The target is an RNA-binding protein from a Paracoccaceae bacterium.

Target sequence: MKELEHCRIDKWLWACRFFKTRSISHKVVEHGKVRLNGRKLRKPSTLLRITDVITLTRGDSVIVVRVLSLPLHRGSAKNSADWYANI

Starting antibody Fv, heavy chain (H:) and light chain (L:), each numbered sequentially: VH: QVQLVQSGAEVKKPGASVKVSCRASGYTSRNYLISWVRQAPGQGLEWMGWIILFLQFTDYSQKLQGRVTMTTDTSTNTVYMELRTLQSDDTAVYYCARRPSPRANDKNKKNKSVWGQGTTVTVSS VL: DVVMTQSPLSLPVTLGQPASISCRSSQSLLLIGGGGPFNWFQQGPGQSPRRLIYKTSSLDSGVPDRFSGSGSGTDFTLKISRVEAEDVGVYYCMQLDGFVKTFGGGTKVEIK

Backbone model:
């Protein structure tokens, strides 16, 4: 599989199926629901690298994942789960 | 089952610091988010901040930024909240509350929050 | 930080009658994932707070169905269809629209 050296966080969240559409991922980042390596993030075009740690709000709690792959397109439910690790 | 046990009551003078502990019994290796909430006598609830146990990522309320530090000791499954430069209006009951971090690929599982018993901090001259 | 303004501050009610509590946020809250980033809490006298409602309208475990929550954007409401004696206490809204949370100032519900 061909991988990018970097990928926008909004695209990555959509590609990994955290959100149903690119537009939703974009809004979530702009709205301050995402942190990158512990730091506040509001720019949806922010570029990710492999090993980055992403924190997402999920209700009263958060999901924490490490980036393992930077895919070119949206994945299937099974394949996309391989592109990150829960931590 | 899982319980949060907080350290005992403290009396402090203005300008001092207080460090409150919150220990989880019923330990699991699952990552946790610990939130701290305080309530001054006769007043409402005030969210102070949170920490993710194993990563030590934190967020604090804007009001307390610069005066509050949250840390963890993962070997004892304990979270500490330190509040510096105490004033009389910091007199309150301080609560910790815990939720596990869900896995990203799980369906939204309902997680029941667990609250500590509270720690009374009194700041008086 | 987002400011949450609750009204009323005090709500005396007659047993068996409905009650309604409003909460307004200083900025619009993003409702994604089936509801939104908005909870309601109840605190009885001398007790720790307990969550009643999460995701704007979902009842927490063990919460009677006489409680309901609704709202979107900046305006949110908690309703009790028929107030019972055990409903006495202070009710707080909380926004979770991001990593920093904030509570409303509280609404004291008491029986007339």
């Amino acid at each position: 599989m061909k991988e990018l050296e970097h990928c926008r966080i909004d695209k990555w969240l959509w590609a990994c199926r955290f959100f149903k559409t690119r537009s939703i991922s974009h809004k979530v980042v702009e709205h301050g629901k995402v942190r990158l390596n512990g730091r506040k993030l509001r720019k949806p075009s922010t570029l990710l690298r492999i090993t980055d740690v992403i924190t997402l709000t999920r209700g009263d709690s958060v999901i924490v994942v490490r980036v393992l792959s930077l895919p070119l397109h949206r994945g299937s439910a099974k394949n996309s789960a391989d592109w990150y690790a829960n931590i | 089952q899982v319980q949060l046990v907080q350290s005992g009551a403290e009396v402090k003078k203005p300008g001092a610091s207080v460090k409150v502990s919150c220990r989880a019994s019923g330990y699991t290796s699952r990552n946790y988010l610990i939130s701290w909430v305080r309530q001054a006598p006769g007043q409402g609830l005030e969210w102070m901040g949170w920490i993710i146990l194993f990563l030590q990522f934190t967020d604090y309320s804007q009001k307390l930024q610069g005066r509050v530090t949250m840390t963890t000791d993962t070997s004892t499954n304990t979270v500490y909240m330190e509040l510096r430069t105490l004033q009389s209006d910091d007199t309150a009951v301080y609560y910790c509350a815990r939720r596990p971090s869900p896995r990203a690929n799980d369906k939204n599982k309902k997680n029941k929050s667990v609250w500590g018993q509270g720690t009374t901090v009194t700041v008086s001259s | 930080d987002v400011v949450m303004t609750q009204s009323p501050l005090s709500l005396p009610v007659t047993l068996g009658q409905p009650a309604s509590i409003s909460c307004r946020s200083s900025q619009s809250l993003l409702l994604i994932g089936g509801g939104g980033p908005f909870n309601w809490f109840q605190q009885g006298p001398g007790q720790s707070p307990r969550r009643l409602i999460y995701k704007t309208s979902s009842l927490d475990s063990g919460v009677p169905d006489r409680f309901s929550g609704s709202g979107s954007g900046t305006d949110f409401t908690l309703k009790i269809s028929r107030v019972e004696a055990e409903d006495v206490g202070v009710y707080y809204c909380m926004q979770l629209d991001g990593f920093v949370k904030t509570f409303g100032g509280g609404t004291k519900v008491e029986i007339k």

Nothing here was measured in a laboratory: the structures are computed, and each effect was called from how favorably a structure prediction model judged the interface.

Trial 1 combined H:F57G/H:A104V/L:D97G, three swaps in CDR-H2, CDR-H3 and CDR-L3. Predicted binding was greatly reduced relative to the starting design, which stayed the current lead. In that design, H:F57 lay on the target's G38, H:A104 sat against F18, I63 and Y84 while its backbone hydrogen-bonded to N86, and L:D97 formed a salt bridge with K33. The variant gave no trustworthy arrangement, so its new contacts can't be read. Glycine has no side chain to replace either the phenyl ring or the acid, which may have contributed; the three effects can't be separated.

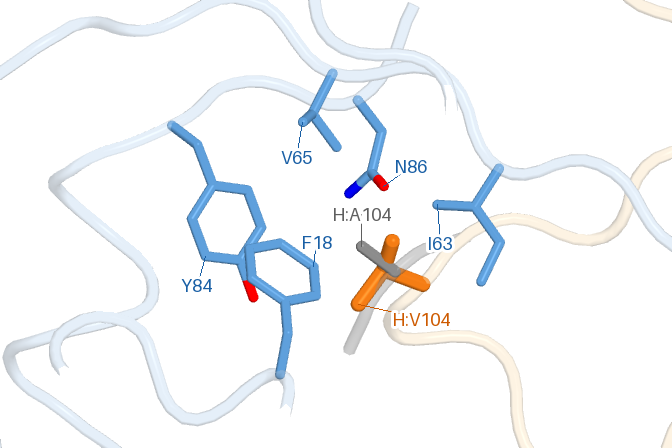
H:A104V in CDR-H3, with the old side chain in gray, the new one in orange and the target's F18, I63, V65, Y84 and N86 in blue. In every panel, a dashed line is a polar contact in that particular model; only those that persist from model to model count as bonds in the text.

Trial 2 paired H:P102I/H:R103P, neighbors in CDR-H3. The pair was predicted to be beneficial, and both swaps were carried forward. H:P102 had only brushed the target's R58, S61, V62 and I63; H:I102 packed on S61 and gained a backbone-to-backbone hydrogen bond with V62. H:R103 had packed on N86, whereas H:P103 just grazed it. Proline limits backbone hydrogen bonding, so removing it at 102 may have helped. Elsewhere H:W50 and H:D59 now packed on R35, though H:R99 lost its salt bridge with D60.

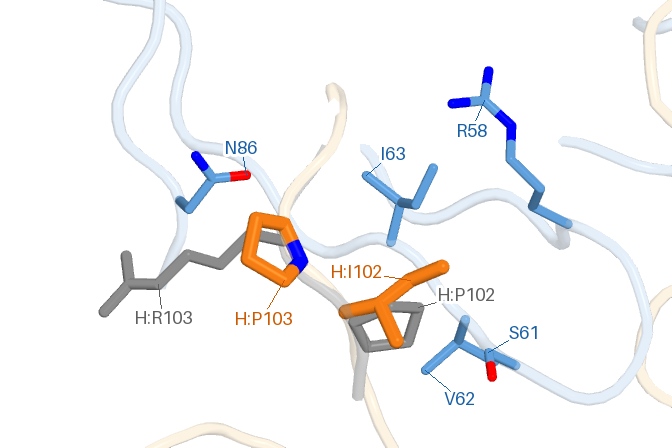
H:P102I/H:R103P beside the target's R58, S61, V62, I63 and N86.

Trial 3 brought together H:R30S/H:F57S/L:K55R, from CDR-H1, CDR-H2 and CDR-L2. The variant was expected to be a weaker binder, and the current lead stood. H:F57 now packed on the target's N37, G38 and V53; H:S57 kept only a faint touch on R35. Serine is small and polar, so losing the ring's broad nonpolar surface is a likely cause. H:R30 and L:K55 had made only marginal contacts, and their replacements made little or none.

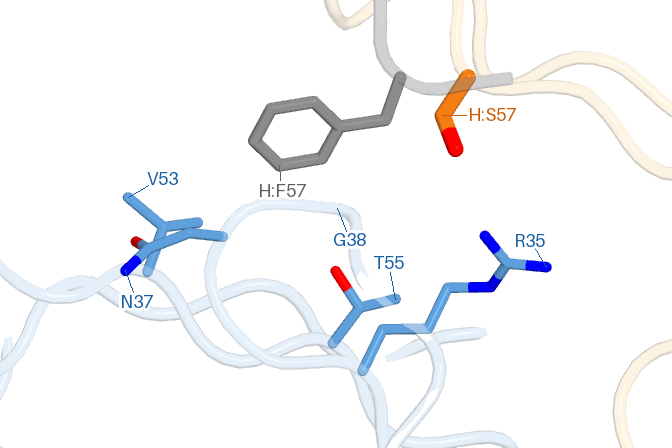
H:F57S in CDR-H2, with the target's R35, N37, G38, V53 and T55.

Trial 4 joined H:L33D/H:W50F/H:F57Y/L:G98P. Together they were expected to hurt badly, and none was kept. In the current lead, H:L33 packed on V62, H:W50 on R35, and H:F57 on N37, G38 and V53, while L:G98 lightly touched K33 and T57. No dependable arrangement emerged for the variant. The plainest suspect is H:L33D, which would set a charged side chain against nonpolar V62, but the trial doesn't isolate it.

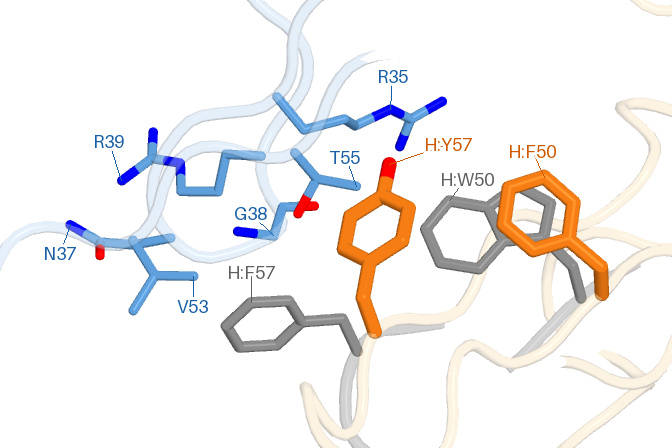
H:F57Y/H:W50F laid onto the earlier design's pose, near the target's R35, N37, G38, R39, V53 and T55.

Trial 5 tested H:I52G/L:F99I, one swap in CDR-H2 and one in CDR-L3. The result was a large predicted loss, leaving the current lead in place. H:I52 had merely touched T55, but L:F99 had spread over the target's K33, V34, R35, T55, L56 and T57. Isoleucine is nonpolar yet smaller and not aromatic, so it may have been unable to cover the same area. The variant's own arrangement was too uncertain to show this directly.

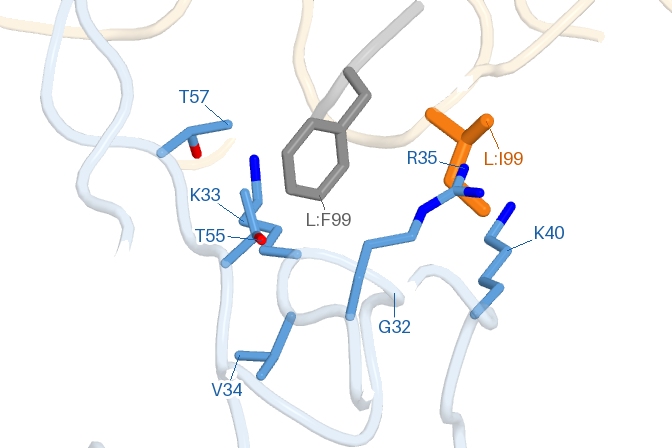
L:F99I laid onto the earlier design's pose, near the target's G32, K33, V34, R35, K40, T55 and T57.

Trial 6 combined H:F57D/H:P100N/L:F99L. It was predicted to be strongly deleterious, and the current lead was unchanged. H:D57 kept G38 but lost N37 and V53. H:N100 lost the backbone-to-backbone hydrogen bond that H:P100 had made with V62, and L:L99 held only T57 out of the wide patch under L:F99. Two smaller side chains in place of phenylalanines probably cost nonpolar contact, though the shares can't be assigned.

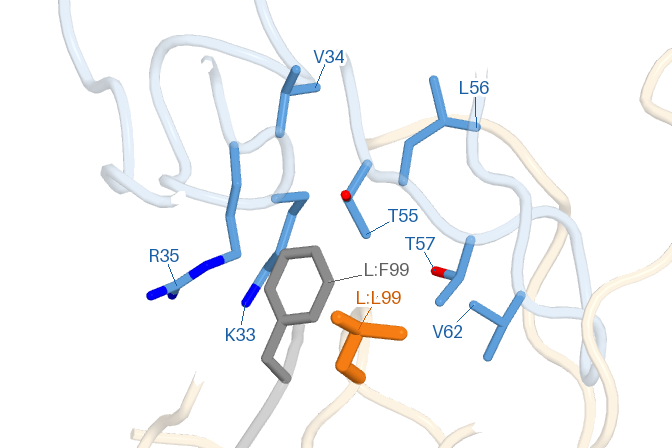
L:F99L in CDR-L3, with the target's K33, V34, R35, T55, L56, T57 and V62.

Trial 7 paired H:N31L/L:N39Y, in CDR-H1 and CDR-L1. Predicted binding was essentially unchanged, so the swaps weren't carried forward. H:L31 still packed on the target's I87 and added V64. L:N39 had hydrogen-bonded to D60; L:Y39 packed on it instead. H:R99 meanwhile lost its packing on T57, S61 and V62, so gains and losses may have roughly canceled.

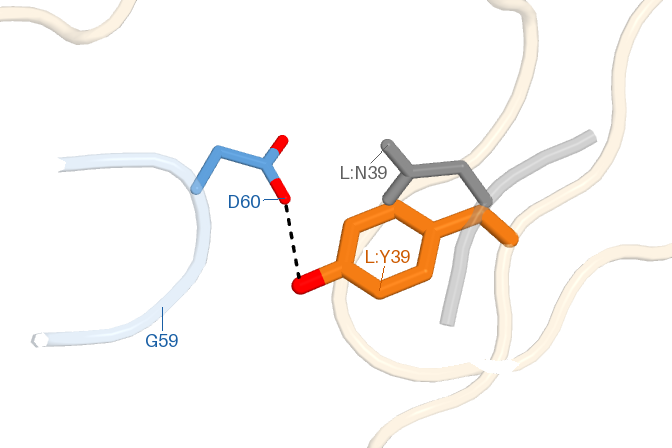
L:N39Y in CDR-L1, with the target's G59 and D60.

Trial 8 made the swaps H:L33F/H:R99Y/H:N105M/L:G35S. Predicted binding was reduced, and the current lead held. H:F33 still packed on V62, as H:L33 had. H:R99 had packed on T57, D60, S61 and V62, with its side chain hydrogen-bonding to the backbone of G59 and D60; H:Y99 kept only packing on D60. Losing arginine's positive charge beside acidic D60 may have mattered. H:M105 made only slight contacts, and L:S35 made none.

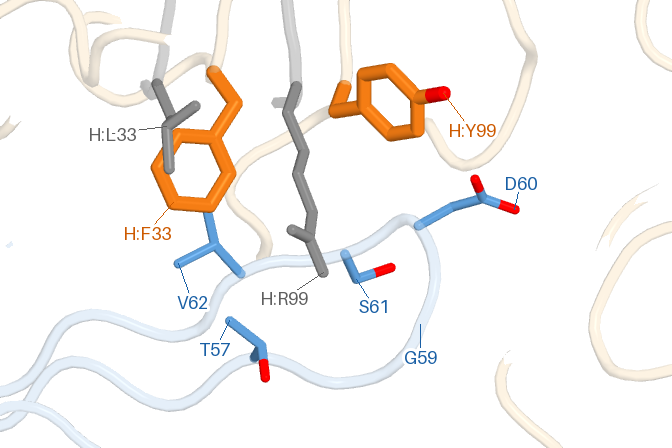
H:R99Y/H:L33F with the target's T57, G59, D60, S61 and V62.

Trial 9 grouped L:G34P/L:N39K/L:Y54N, all in the light chain. The group was predicted to be neutral, and the current lead was retained. L:K39 exchanged a hydrogen bond to D60 for a salt bridge, as suits a positive side chain near an acid. L:N54 also hydrogen-bonded to D60, which L:Y54 had only touched, and L:P34 lightly met R58 and G59. Against this, H:R99 no longer packed on D60, S61 or V62, a possible offset.

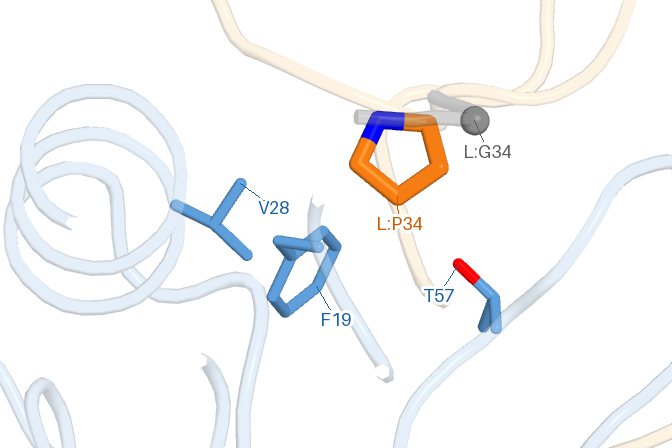
L:G34P in CDR-L1, with the target's F19, V28 and T57.

Trial 10 paired H:F57L/L:G98Y. Predicted binding fell sharply, and neither swap was adopted. H:F57 had packed on N37, G38 and V53, and L:G98 had lightly touched K33 and T57. Leucine is nonpolar but lacks phenylalanine's flat ring, while tyrosine adds much bulk where glycine had been; either could be responsible. The variant's arrangement was too uncertain to decide.

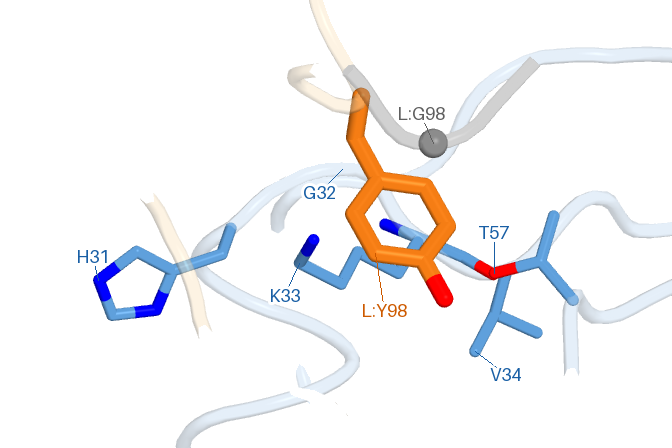
L:G98Y laid onto the earlier design's pose, near the target's H31, G32, K33, V34 and T57.

Trial 11 combined H:N111Y/L:L96R/L:F99L. The variant was expected to be a weaker binder, so the current lead continued. L:R96 gained a salt bridge with D60, and H:Y111 kept hydrogen bonds to D60 but lost the one to S61. L:L99 packed only on T57 and V62, giving up K33, V34, R35, T55 and L56. The added charge pairing evidently didn't make up for the losses, among which the smaller side chain at L:99 is a reasonable suspect.

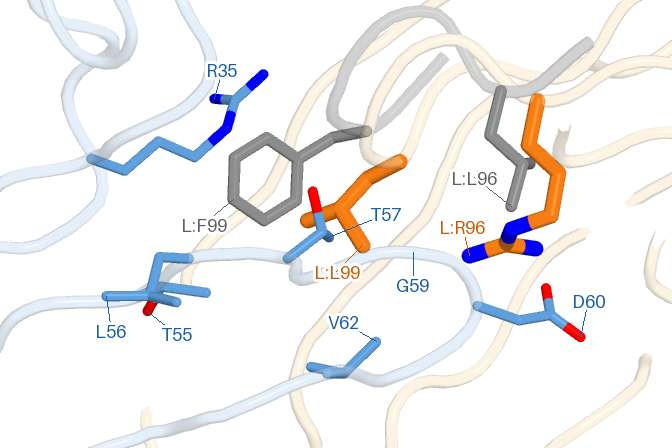
L:F99L/L:L96R with the target's R35, T55, L56, T57, G59, D60 and V62.

Trial 12 changed two CDR-H2 positions, H:F57T/H:D59Y. Together they were predicted to be highly deleterious, and the current lead remained. H:T57 left N37, G38 and V53 for R35. H:D59 had packed on R35 and formed a salt bridge with it; H:Y59 packed on K40 instead. Tyrosine carries no negative charge to pair with R35, a likely part of the loss, alongside the missing ring at H:57.

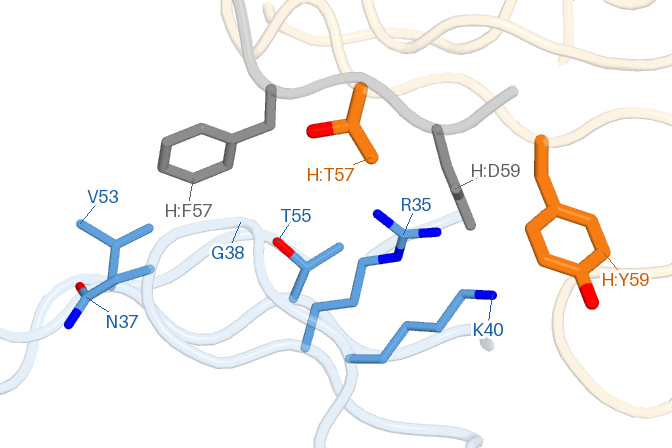
H:F57T/H:D59Y with the target's R35, N37, G38, K40, V53 and T55.

Trial 13 brought in H:S101I/H:N108L/L:I32F/L:G35N. Predicted binding was improved, and all four swaps joined the current lead. H:S101 had barely reached V62; H:I101 packed on V62 and V64, a natural match of nonpolar surfaces that may have helped. L:F32 packed on I24 and V28, where L:I32 had met K27, V28 and H31. H:L108 and L:N35 made no steady target contact. L:D97 also regained its salt bridge with K33.

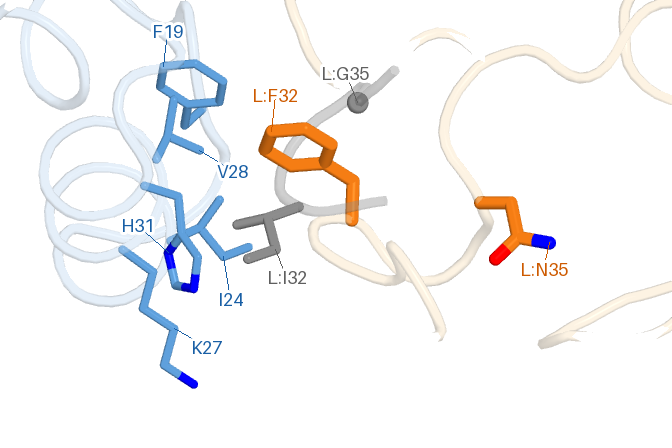
L:I32F/L:G35N in CDR-L1, with the target's F19, I24, K27, V28 and H31.

Trial 14 combined H:P100K/H:D106E/L:G33F. The variant was expected to be a stronger binder, and all three swaps were carried forward. H:K100 kept the backbone-to-backbone hydrogen bond with V62, and H:E106, like H:D106, made no steady contact. L:G33 had touched nothing, whereas L:F33 packed on F19, V28 and K33; this new aromatic contact is a plausible source of the gain. H:L108 also came to pack on R58, while L:N39 lost its hydrogen bond to D60.

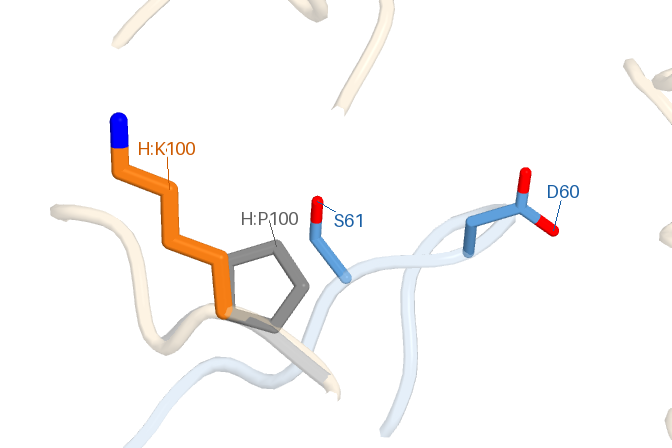
H:P100K in CDR-H3, with the target's D60 and S61.

Trial 15 tested H:R99G/L:F33W/L:D97N. Predicted binding dropped severely, and the current lead was kept. H:G99 barely touched D60, losing the side chain's hydrogen bonds to the backbone of G59 and D60. L:W33 kept F19 but not V28 or K33, and L:N97, which is uncharged, could no longer form the salt bridge with K33. The whole binder also shifted on the target, so no single swap can be blamed.

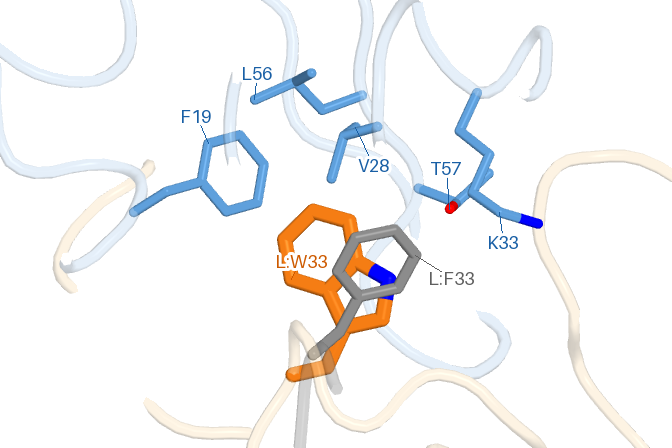
L:F33W in CDR-L1, with the target's F19, V28, K33, L56 and T57.

Trial 16 combined H:L33M/H:R99L/H:L108M/L:F32L. It was predicted to be strongly deleterious, and none of its swaps was adopted. H:M33 still packed on V62 and H:M108 on R58, adding G59. H:L99 packed on D60 but, having no polar group, lost the hydrogen bonds to the backbone of G59 and D60. L:L32 moved from I24 to K27. The loss at H:99 is the clearest change, though not an isolated one.

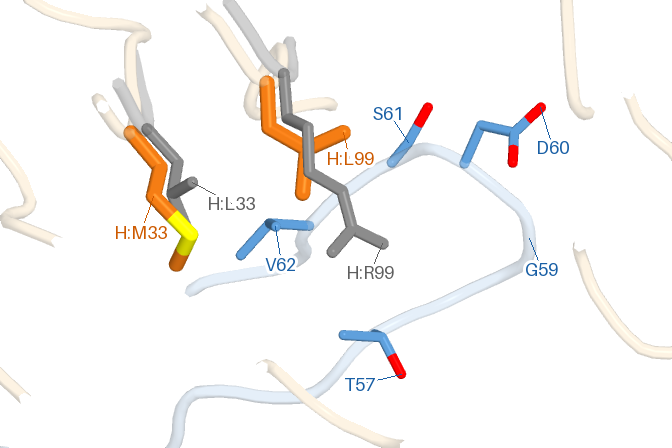
H:R99L/H:L33M with the target's T57, G59, D60, S61 and V62.

The best design overall was therefore the one from trial 14, carrying H:P100K/H:S101I/H:P102I/H:R103P/H:D106E/H:N108L and L:I32F/L:G33F/L:G35N. It is expected to be a much stronger binder than the starting design.

Final design: VH: QVQLVQSGAEVKKPGASVKVSCRASGYTSRNYLISWVRQAPGQGLEWMGWIILFLQFTDYSQKLQGRVTMTTDTSTNTVYMELRTLQSDDTAVYYCARRKIIPANEKLKKNKSVWGQGTTVTVSS VL: DVVMTQSPLSLPVTLGQPASISCRSSQSLLLFFGNGPFNWFQQGPGQSPRRLIYKTSSLDSGVPDRFSGSGSGTDFTLKISRVEAEDVGVYYCMQLDGFVKTFGGGTKVEIK

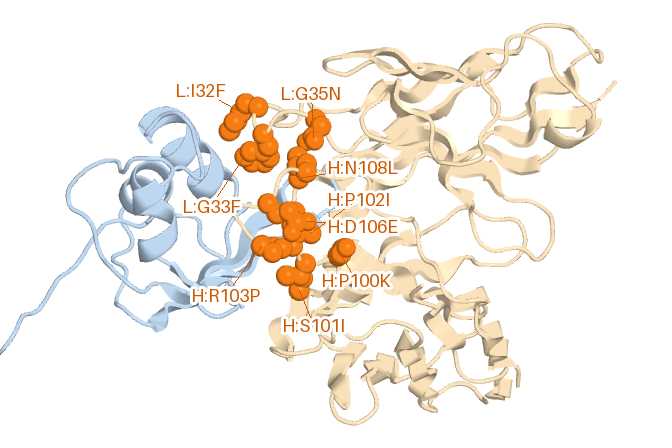
The whole final complex, with the target in pale blue, the binder in pale orange and the side chains that differ from the start as orange spheres.

For this target, the predictions favor a nonpolar center bordered by matched charges. Around V62 and V64, they favor nonpolar side chains at H:101 and H:102, with H:L33 beside them; the H:33 replacements all came in losing trials, even those that still touched V62. Phenylalanine looks best kept at H:57, over N37, G38 and V53, and at L:99, over R35, T55, L56 and T57. Every replacement tried at either position, including tyrosine at H:57 and leucine at both, accompanied a loss, but always with other swaps. At L:32 and L:33, phenylalanine suits the patch of I24, F19 and V28, and tryptophan at L:33 isn't supported.

The charged rim wants an acid at H:59 for R35 and K40, an acid at L:97 for K33, and arginine at H:99 to reach the backbone of G59 and D60. L:39 is more forgiving: tyrosine and lysine were both predicted to be neutral there in combination. What to avoid, on this evidence, is shrinking the two key phenylalanines, removing the charges at H:59, L:97 or H:99, or replacing L:G98, where proline and tyrosine both appeared in heavily losing trials. Because the swaps were tested in groups, each of these remains a predicted tendency rather than an isolated effect.